Mutating a minibinder against ribosomal protein uS17

A surface that mixes hydrophobic side chains with lysines and exposed backbone poses an awkward problem: a binder must cover the greasy patches without stranding polar groups away from water. Such was this largely β-stranded site on small ribosomal subunit protein uS17 from Helicobacter acinonychis.

Target sequence: MNTKEPHKRVVQGKVISKFAEKSAVILVERKVVHKKYRKIVKKFKKYTIHDQDNQVKVGDFVSAIECKPLSKTKSFTLKEILVVGV

The 93-residue minibinder approached it mainly through helices 3 and 5.

Starting design: SISPAAREFMRRFRAAADGFDAEGTLEALKNLDQFSEREKDRFLDVVIDIFEKHRDSERFKRMTELLIELLKENGMSPDLIELFQVFYKKFFQ

The predicted pose of the binder on its target:
């Protein structure tokens, strides 16, 4: 029996670059607890996402969903443009 | 792999930014377009590192404000200007 149920992460963040065709880089915020100061601090991670139709611009706020790797660095694809950039 | 020229570019960018030198940072950034997609992606890691390092610095906040003005005045690409505006908003607003 070879049933497999995909578990897909969704990430969201601001587009910070469009260096390559059909790709964008988004900056995703995580909040982590800093043990020493016992407070929440913001940390950031960049994700490269697939943008098949070159829809996004730097500054847009978007969501992307995990997919089968499209390349060594792309495991996410554009799901929705949530806020057009300002 | 990162070329020696790209490595020098990132060193100069870090040094200017760590010194709160908006004009030096602008001058370094004029060389960004010559680098490969891979080298530009590595530059984004440097930008993240610099903003995280200086997130509580009023001097760095003010340097970034001036840098954005300088980028506009010098006709730098809209995407580069927006990059720094996004980081400014995320870290200081």
């Amino acid at each position: 029996m070879n049933t497999k149920e995909p578990h897909k992460r969704v990430v969201q963040g601001k587009v910070i670059s469009k260096f390559a065709e059909k790709s964008a880089v988004i900056l995703v915020e995580r909040k982590v607890v800093h043990k020493k100061y016992r407070k929440i601090v913001k940390k950031f991670k960049k994700y490269t996402i697939h943008d098949q139709d070159n829809q996004v611009k730097v500054g847009d706020f978007v969501s992307a969903i995990e997919c089968k790797p499209l390349s060594k660095t792309k495991s996410f694809t554009l799901k929705e443009i949530l806020v057009v950039g300002v | 792999s990162i070329s020696p020229a790209a490595r020098e570019f990132m060193r100069r960018f870090r040094a200017a930014a760590d010194g709160f030198d908006a004009e030096g940072t602008l001058e370094a950034l004029k060389n960004l377009d010559q680098f490969s997609e891979r080298e530009k992606d590595r530059f984004l890691d440097v930008v993240i590192d610099i903003f995280e390092k200086h997130r509580d610095s009023e001097r760095f906040k003010r340097m970034t404000e001036l840098l954005i003005e300088l980028l506009k005045e010098n006709g730098m690409s809209p995407d580069l200007i927006e990059l720094f505006q996004v980081f400014y908003k995320k870290f200081f607003q």

Each mutant was built on the best design so far and compared with it. All structures and outcomes were computed rather than measured, with binding predicted from a model's scoring of the interface.

The first mutant, Glu37Arg, reversed the charge of a helix 3 residue resting on target Ala20. The score was essentially unmoved, and the starting design stayed. Arginine lay against the same alanine, suggesting that charge mattered little beside this target loop.

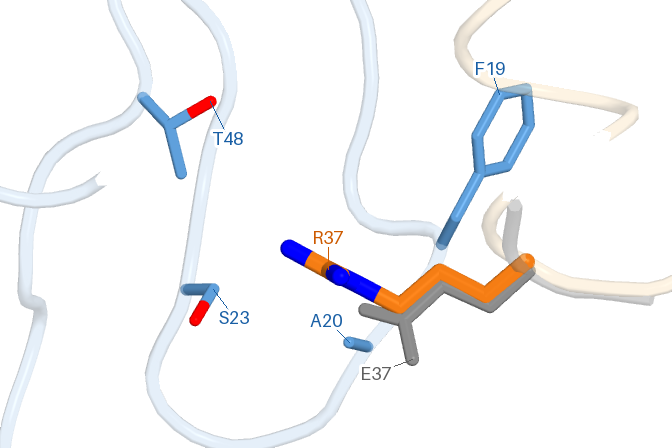
Glu37Arg near target Phe19 and Ala20, with the old side chain gray, the new one orange and target residues blue. Only one of the repeated predictions is pictured each time, with dashes for its possible hydrogen bonds; some don't hold up in repeat predictions, and the text doesn't count them.

Arg55Phe + Phe87Tyr changed a loop arginine that hydrogen-bonded to the backbone of target Lys42, and a helix 5 ring lying on target Ile16 and Leu27. The pair was expected to hurt badly, and the binder could not be placed reliably. Losing the hydrogen bond or pushing a hydroxyl into a hydrophobic patch could each have been responsible.

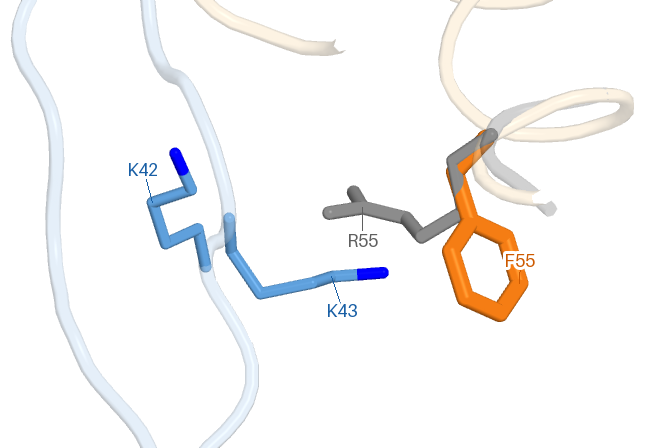
Arg55Phe laid onto the earlier design's pose, beside target Lys42 and Lys43.

In Ile48Leu + Val86Ser, the helix 3 isoleucine had touched target Leu27 and Lys46, and the helix 5 valine target Lys14. This mutant was far inferior by the score, with no dependable pose. Leucine branches differently and serine offers little nonpolar surface, so either may have spoiled the fit.

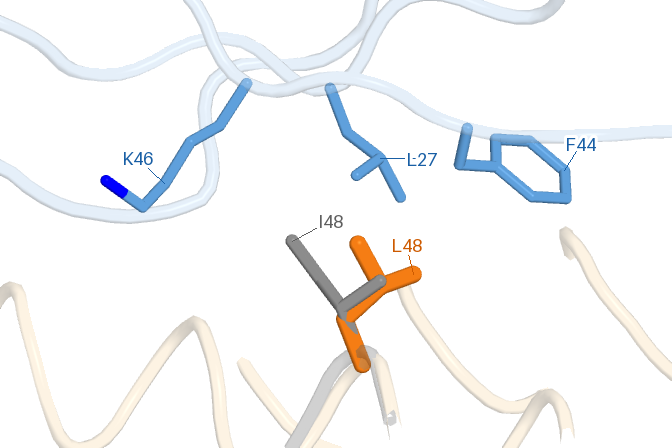
Ile48Leu superimposed on the earlier pose, with target Leu27, Phe44 and Lys46.

Asp41Met + Leu83Val replaced a helix 3 salt-bridge partner of target Lys46 and shortened a helix 5 residue lying on target Ile16. Together they were expected to hurt greatly. No convincing complex emerged, although methionine cannot pair with a charge and valine may have been too short to pack well.

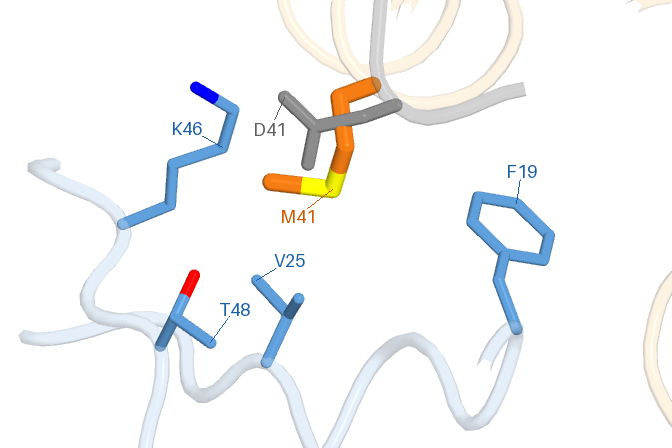
Asp41Met with target Phe19, Val25, Lys46 and Thr48.

Arg55Glu + Val86Asp put acids where the binder had met the backbone of target Lys42 and leaned on target Lys14. By the score the result was much inferior, and its placement was uncertain. Nearby lysines do not guarantee an acid a welcome: glutamate cannot donate arginine's hydrogen bond, and aspartate probably substituted poorly for valine's nonpolar surface.

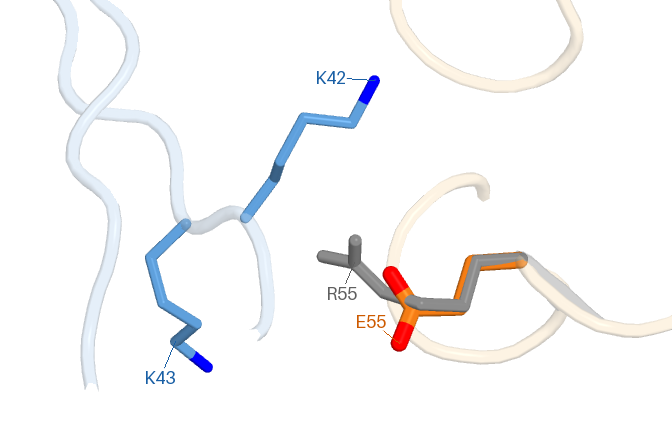
Arg55Glu overlaid on the earlier pose, near target Lys42 and Lys43.

Glu82Ala trimmed a helix 5 glutamate that lay against target Val58 and Gly59. It was expected to help greatly and was carried forward. Alanine kept only the Val58 contact. The likely gain came from removing a carboxylate that had been partly shielded from water without a compensating salt bridge.

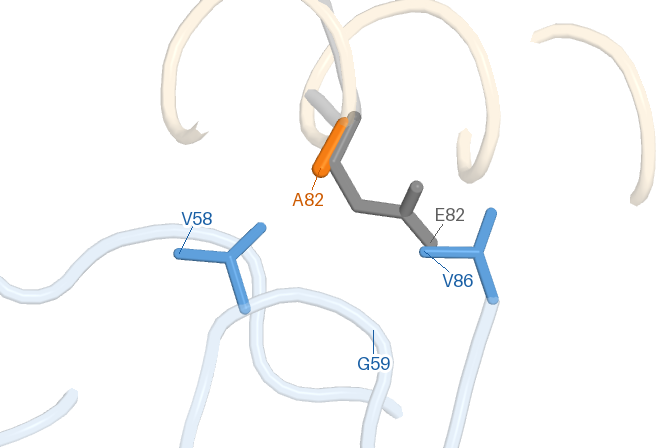
Glu82Ala beside target Val58, Gly59 and Val86.

On that background, Lys40Glu + Glu52Gln altered two helix 3 residues, the lysine lying on target Phe19 and the glutamate hydrogen-bonded to the backbone of target Phe44. The mutant was far inferior by the score and had no trustworthy pose. Lysine may have suited the aromatic ring better than an acid did, or glutamine may have been the poorer hydrogen-bond acceptor.

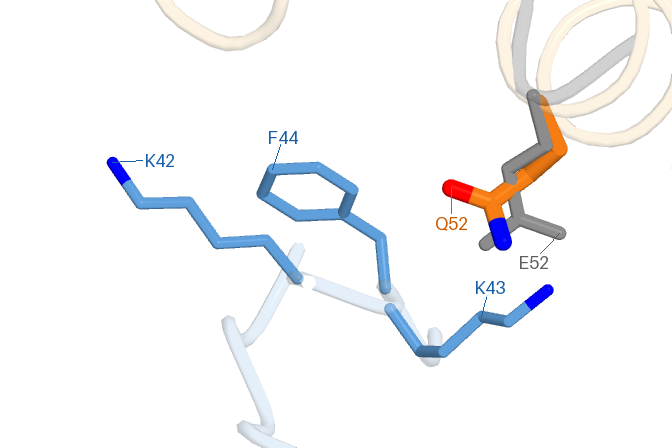
Glu52Gln with target Lys42, Lys43 and Phe44.

Glu37Asn + Lys89Gln neutralized the glutamate on target Ala20 and a helix 5 lysine that only grazed target Val86. Superior by the score, this became the best design so far. Asn37 lay on target Phe19, while Gln89 hydrogen-bonded to target Lys14 and rested on target Val86. The binder's own Val86 also reached target Ile16, though its Leu44 left target Ser17. Replacing a positive charge near Lys14 with a hydrogen-bond partner plausibly helped, but neither mutation was tested alone.

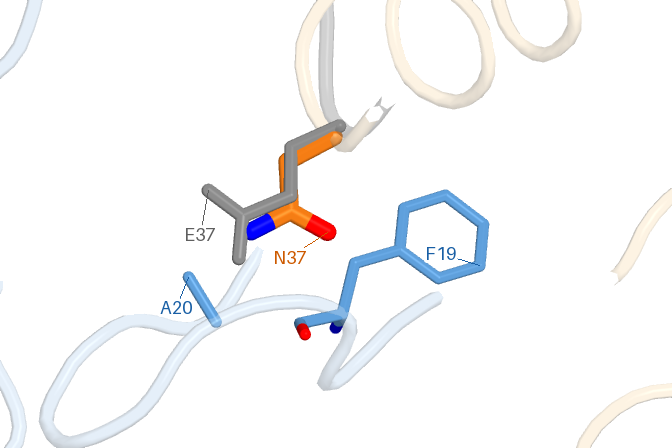
Glu37Asn beside target Phe19 and Ala20.

Asp41Arg + Leu44Met changed the aspartate paired with target Lys46 and a helix 3 leucine nestled among target Ile16, Phe19, Val25 and Lys46. The combination was expected to hurt severely. Arg41 touched target Val25 but made no salt bridge, and Met44 lost Val25 while keeping its other neighbors. The broken charge pair was a natural suspect, though altered packing could have contributed.

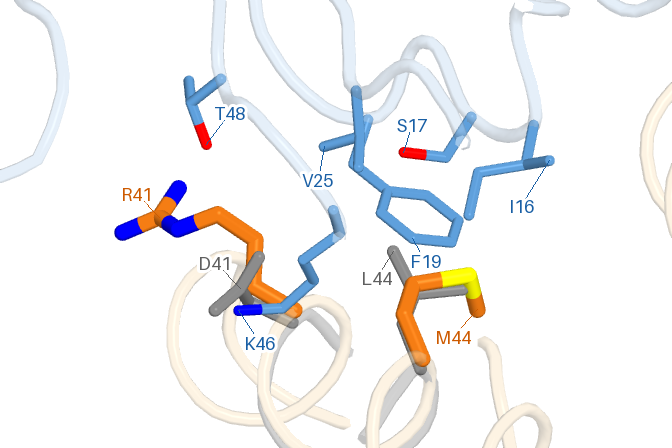
Asp41Arg + Leu44Met among target Ile16, Phe19, Val25 and Lys46.

Phe87Lys + Phe91Val removed two helix 5 rings, the first from target Ile16 and Leu27, the second from target Phe44. The score put this mutant far below the best design so far, and no reliable arrangement was found. A charge facing two aliphatic side chains seemed the likelier cause.

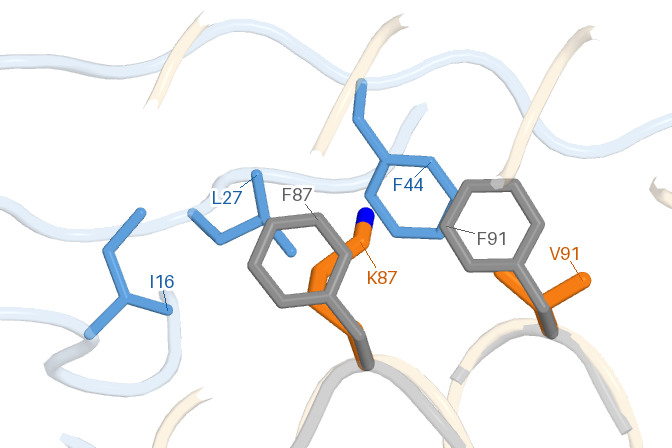
Phe87Lys + Phe91Val laid onto the earlier pose, with target Ile16, Leu27 and Phe44.

Gln85Ile + Val86Ala changed helix 5 neighbors: the glutamine had brushed target Val86, and the valine had covered target Lys14 and Ile16. These were expected to hurt considerably. Ile85 found no consistent partner, and Ala86 kept only Lys14. Binder Asp79 also left target Val58, and binder Lys90 lost its backbone hydrogen bond to target Lys42, suggesting that the whole helix sat less well.

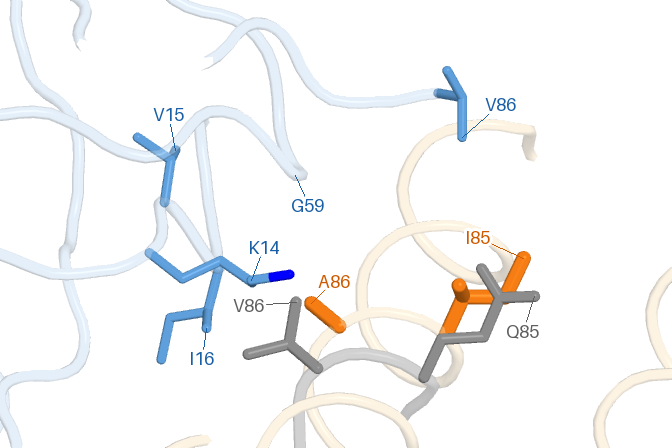
Gln85Ile + Val86Ala near target Lys14, Ile16 and Val86.

Leu83Met + Lys90Ala replaced the leucine on target Ile16 and a helix 5 lysine that formed a salt bridge with target Glu29, touched target Phe44 and made that backbone bond to Lys42. The pair was expected to help, and both were kept. Met83 still lay on Ile16, and Ala90 retained everything but the salt bridge. The contacts did not explain the gain; perhaps methionine fitted more easily, or alanine steadied the helix.

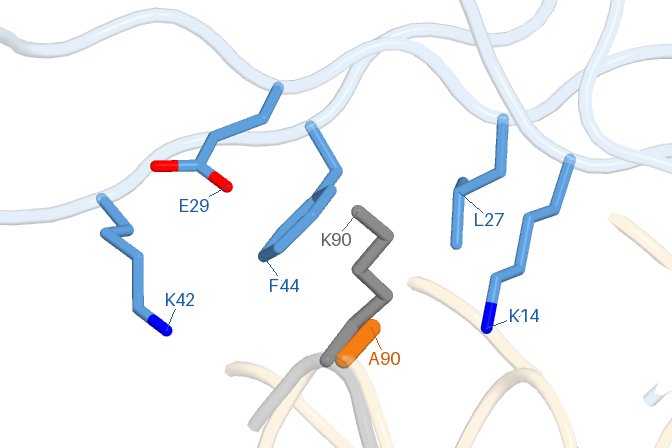
Lys90Ala with target Glu29, Lys42 and Phe44.

Phe91Ala took away the ring resting on target Phe44. It was expected neither to help nor to hurt, and was not adopted. Alanine merely skimmed target Lys42 and Phe44, while binder Glu52 settled against target Lys43 and Phe44. The ring appeared dispensable, possibly because Glu52 compensated.

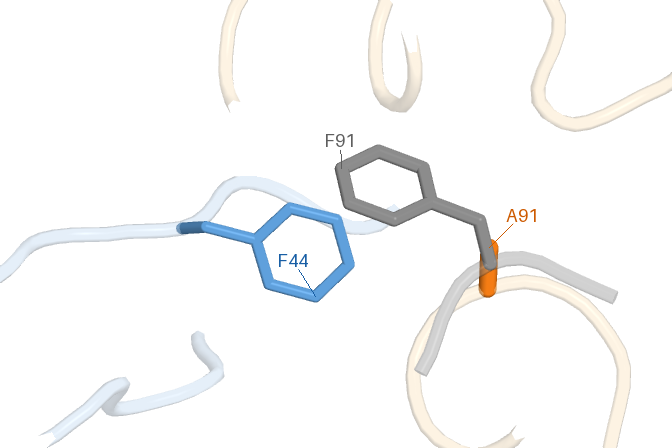
Phe91Ala beside target Phe44.

Arg55Gln removed the charge from the loop residue bonded to the backbone of target Lys42. The two designs were about level by the score, so arginine stayed. Glutamine preserved the hydrogen bond and lay against Lys42, while binder Glu52 and Asp56 gained salt bridges to target Lys43 and Lys39, respectively. A neutral hydrogen-bonding side chain apparently sufficed.

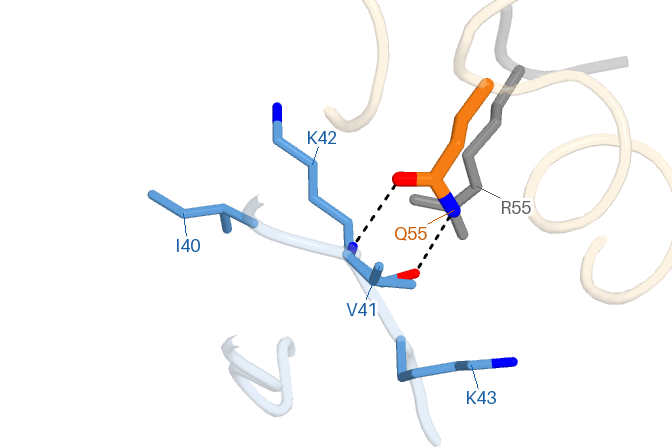
Arg55Gln alongside target Ile40, Val41, Lys42 and Lys43.

Ala82Leu + Met83Val enlarged the residue on target Val58 and shrank the one on target Ile16. This mutant was inferior by the score. Both new side chains kept those partners, but binder Gln85 lost its contact with target Val86. Extra bulk at 82, or a short β-branched residue at 83, may have shifted the helix.

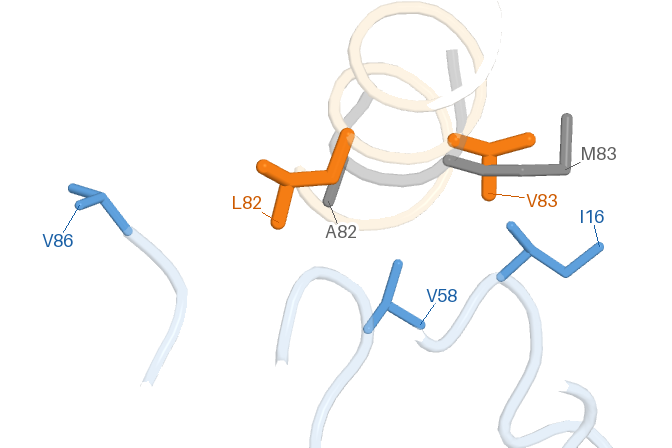
Ala82Leu + Met83Val with target Ile16, Val58 and Val86.

Lys40Glu + Asp79Glu reversed the charge against target Phe19 and lengthened a helix 5 acid touching target Val58. They were expected to hurt substantially. Each glutamate kept its predecessor's partner, yet binder Leu44 lost target Phe19 and binder Gln85 lost target Val86. Both mutants containing Lys40Glu fared badly, which cast suspicion on it without isolating it.

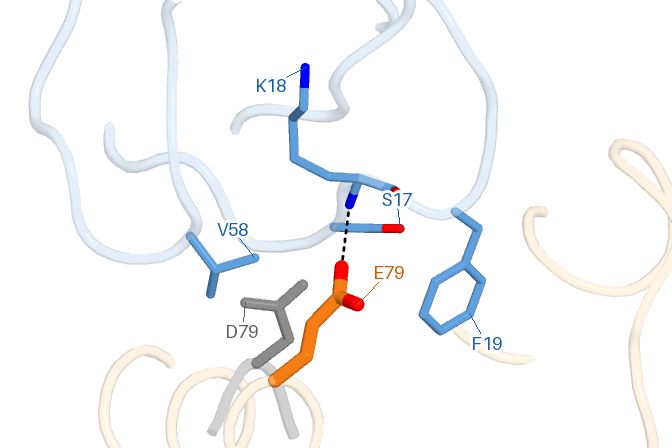
Asp79Glu with target Ser17, Lys18, Phe19 and Val58.

Arg55Met + Phe87Ser exchanged the hydrogen-bond donor to target Lys42 and the ring over target Ile16 and Leu27. The score judged the result inferior. Met55 lay on target Val41 and Lys42 without the hydrogen bond, and Ser87 scarcely reached Ile16. Binder Met83 gained target Phe19 as binder Leu44 lost it. The missing bond and the uncovered hydrophobic patch were both plausible costs.

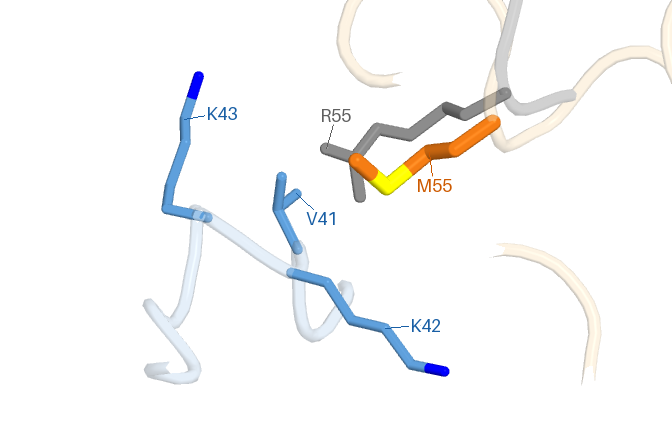
Arg55Met beside target Val41, Lys42 and Lys43.

Asn37Asp + Phe91Leu changed the residues resting on target Phe19 and Phe44, respectively. Little difference was expected, and neither was kept. Asp37 touched target Ala20 instead, Leu91 stayed on Phe44, and binder Glu52 and Arg55 picked up packing nearby. This agreed with the tolerance both positions had shown earlier.

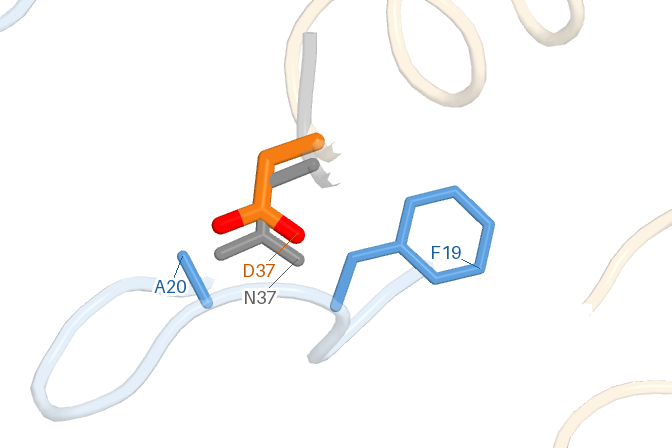
Asn37Asp near target Phe19 and Ala20.

The best design overall carried Glu37Asn + Glu82Ala + Leu83Met + Lys89Gln + Lys90Ala. It was far superior to the start by the score, and its interface was predicted with confidence.

Final design: SISPAAREFMRRFRAAADGFDAEGTLEALKNLDQFSNREKDRFLDVVIDIFEKHRDSERFKRMTELLIELLKENGMSPDLIAMFQVFYQAFFQ

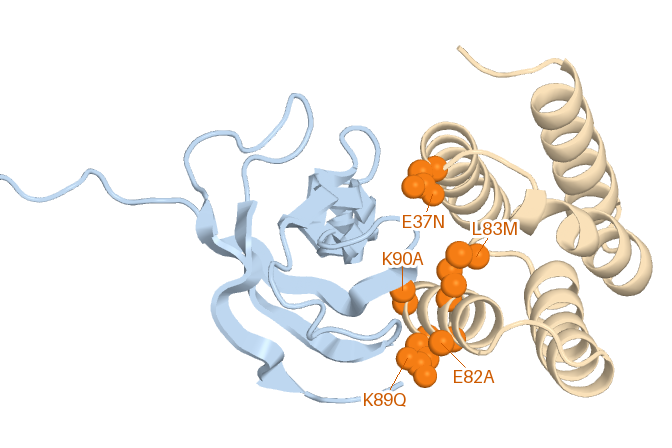
The final complex, with the target pale blue, the binder pale orange and side chains that differ from the start as orange spheres.

The predictions favored a hydrophobic center, with binder Leu44, Ile48, Met83, Val86 and Phe87 covering target Ile16, Phe19, Val25 and Leu27. Around it they favored well-placed polar partners: binder Asp41 and Asp45 for target Lys46, Gln89 for target Lys14, Glu52 for the backbone of target Phe44, and arginine or glutamine at 55 for the backbone of target Lys42. Binder Lys40 remained against target Phe19. Alanine in place of glutamate at binder position 82 was the clearest single preference, alanine also served at 90, and positions 37 and 91 accepted varied side chains.

The warnings were less certain, since all came from paired mutations. The predictions disfavored designs with small or polar residues at binder positions 86 and 87, valine at 83, an acid at 40, no acid at 41, or no hydrogen-bond donor at 55. Despite its many lysines, this target appeared to favor negative charge where it had a definite partner, and close nonpolar packing across the middle of the site.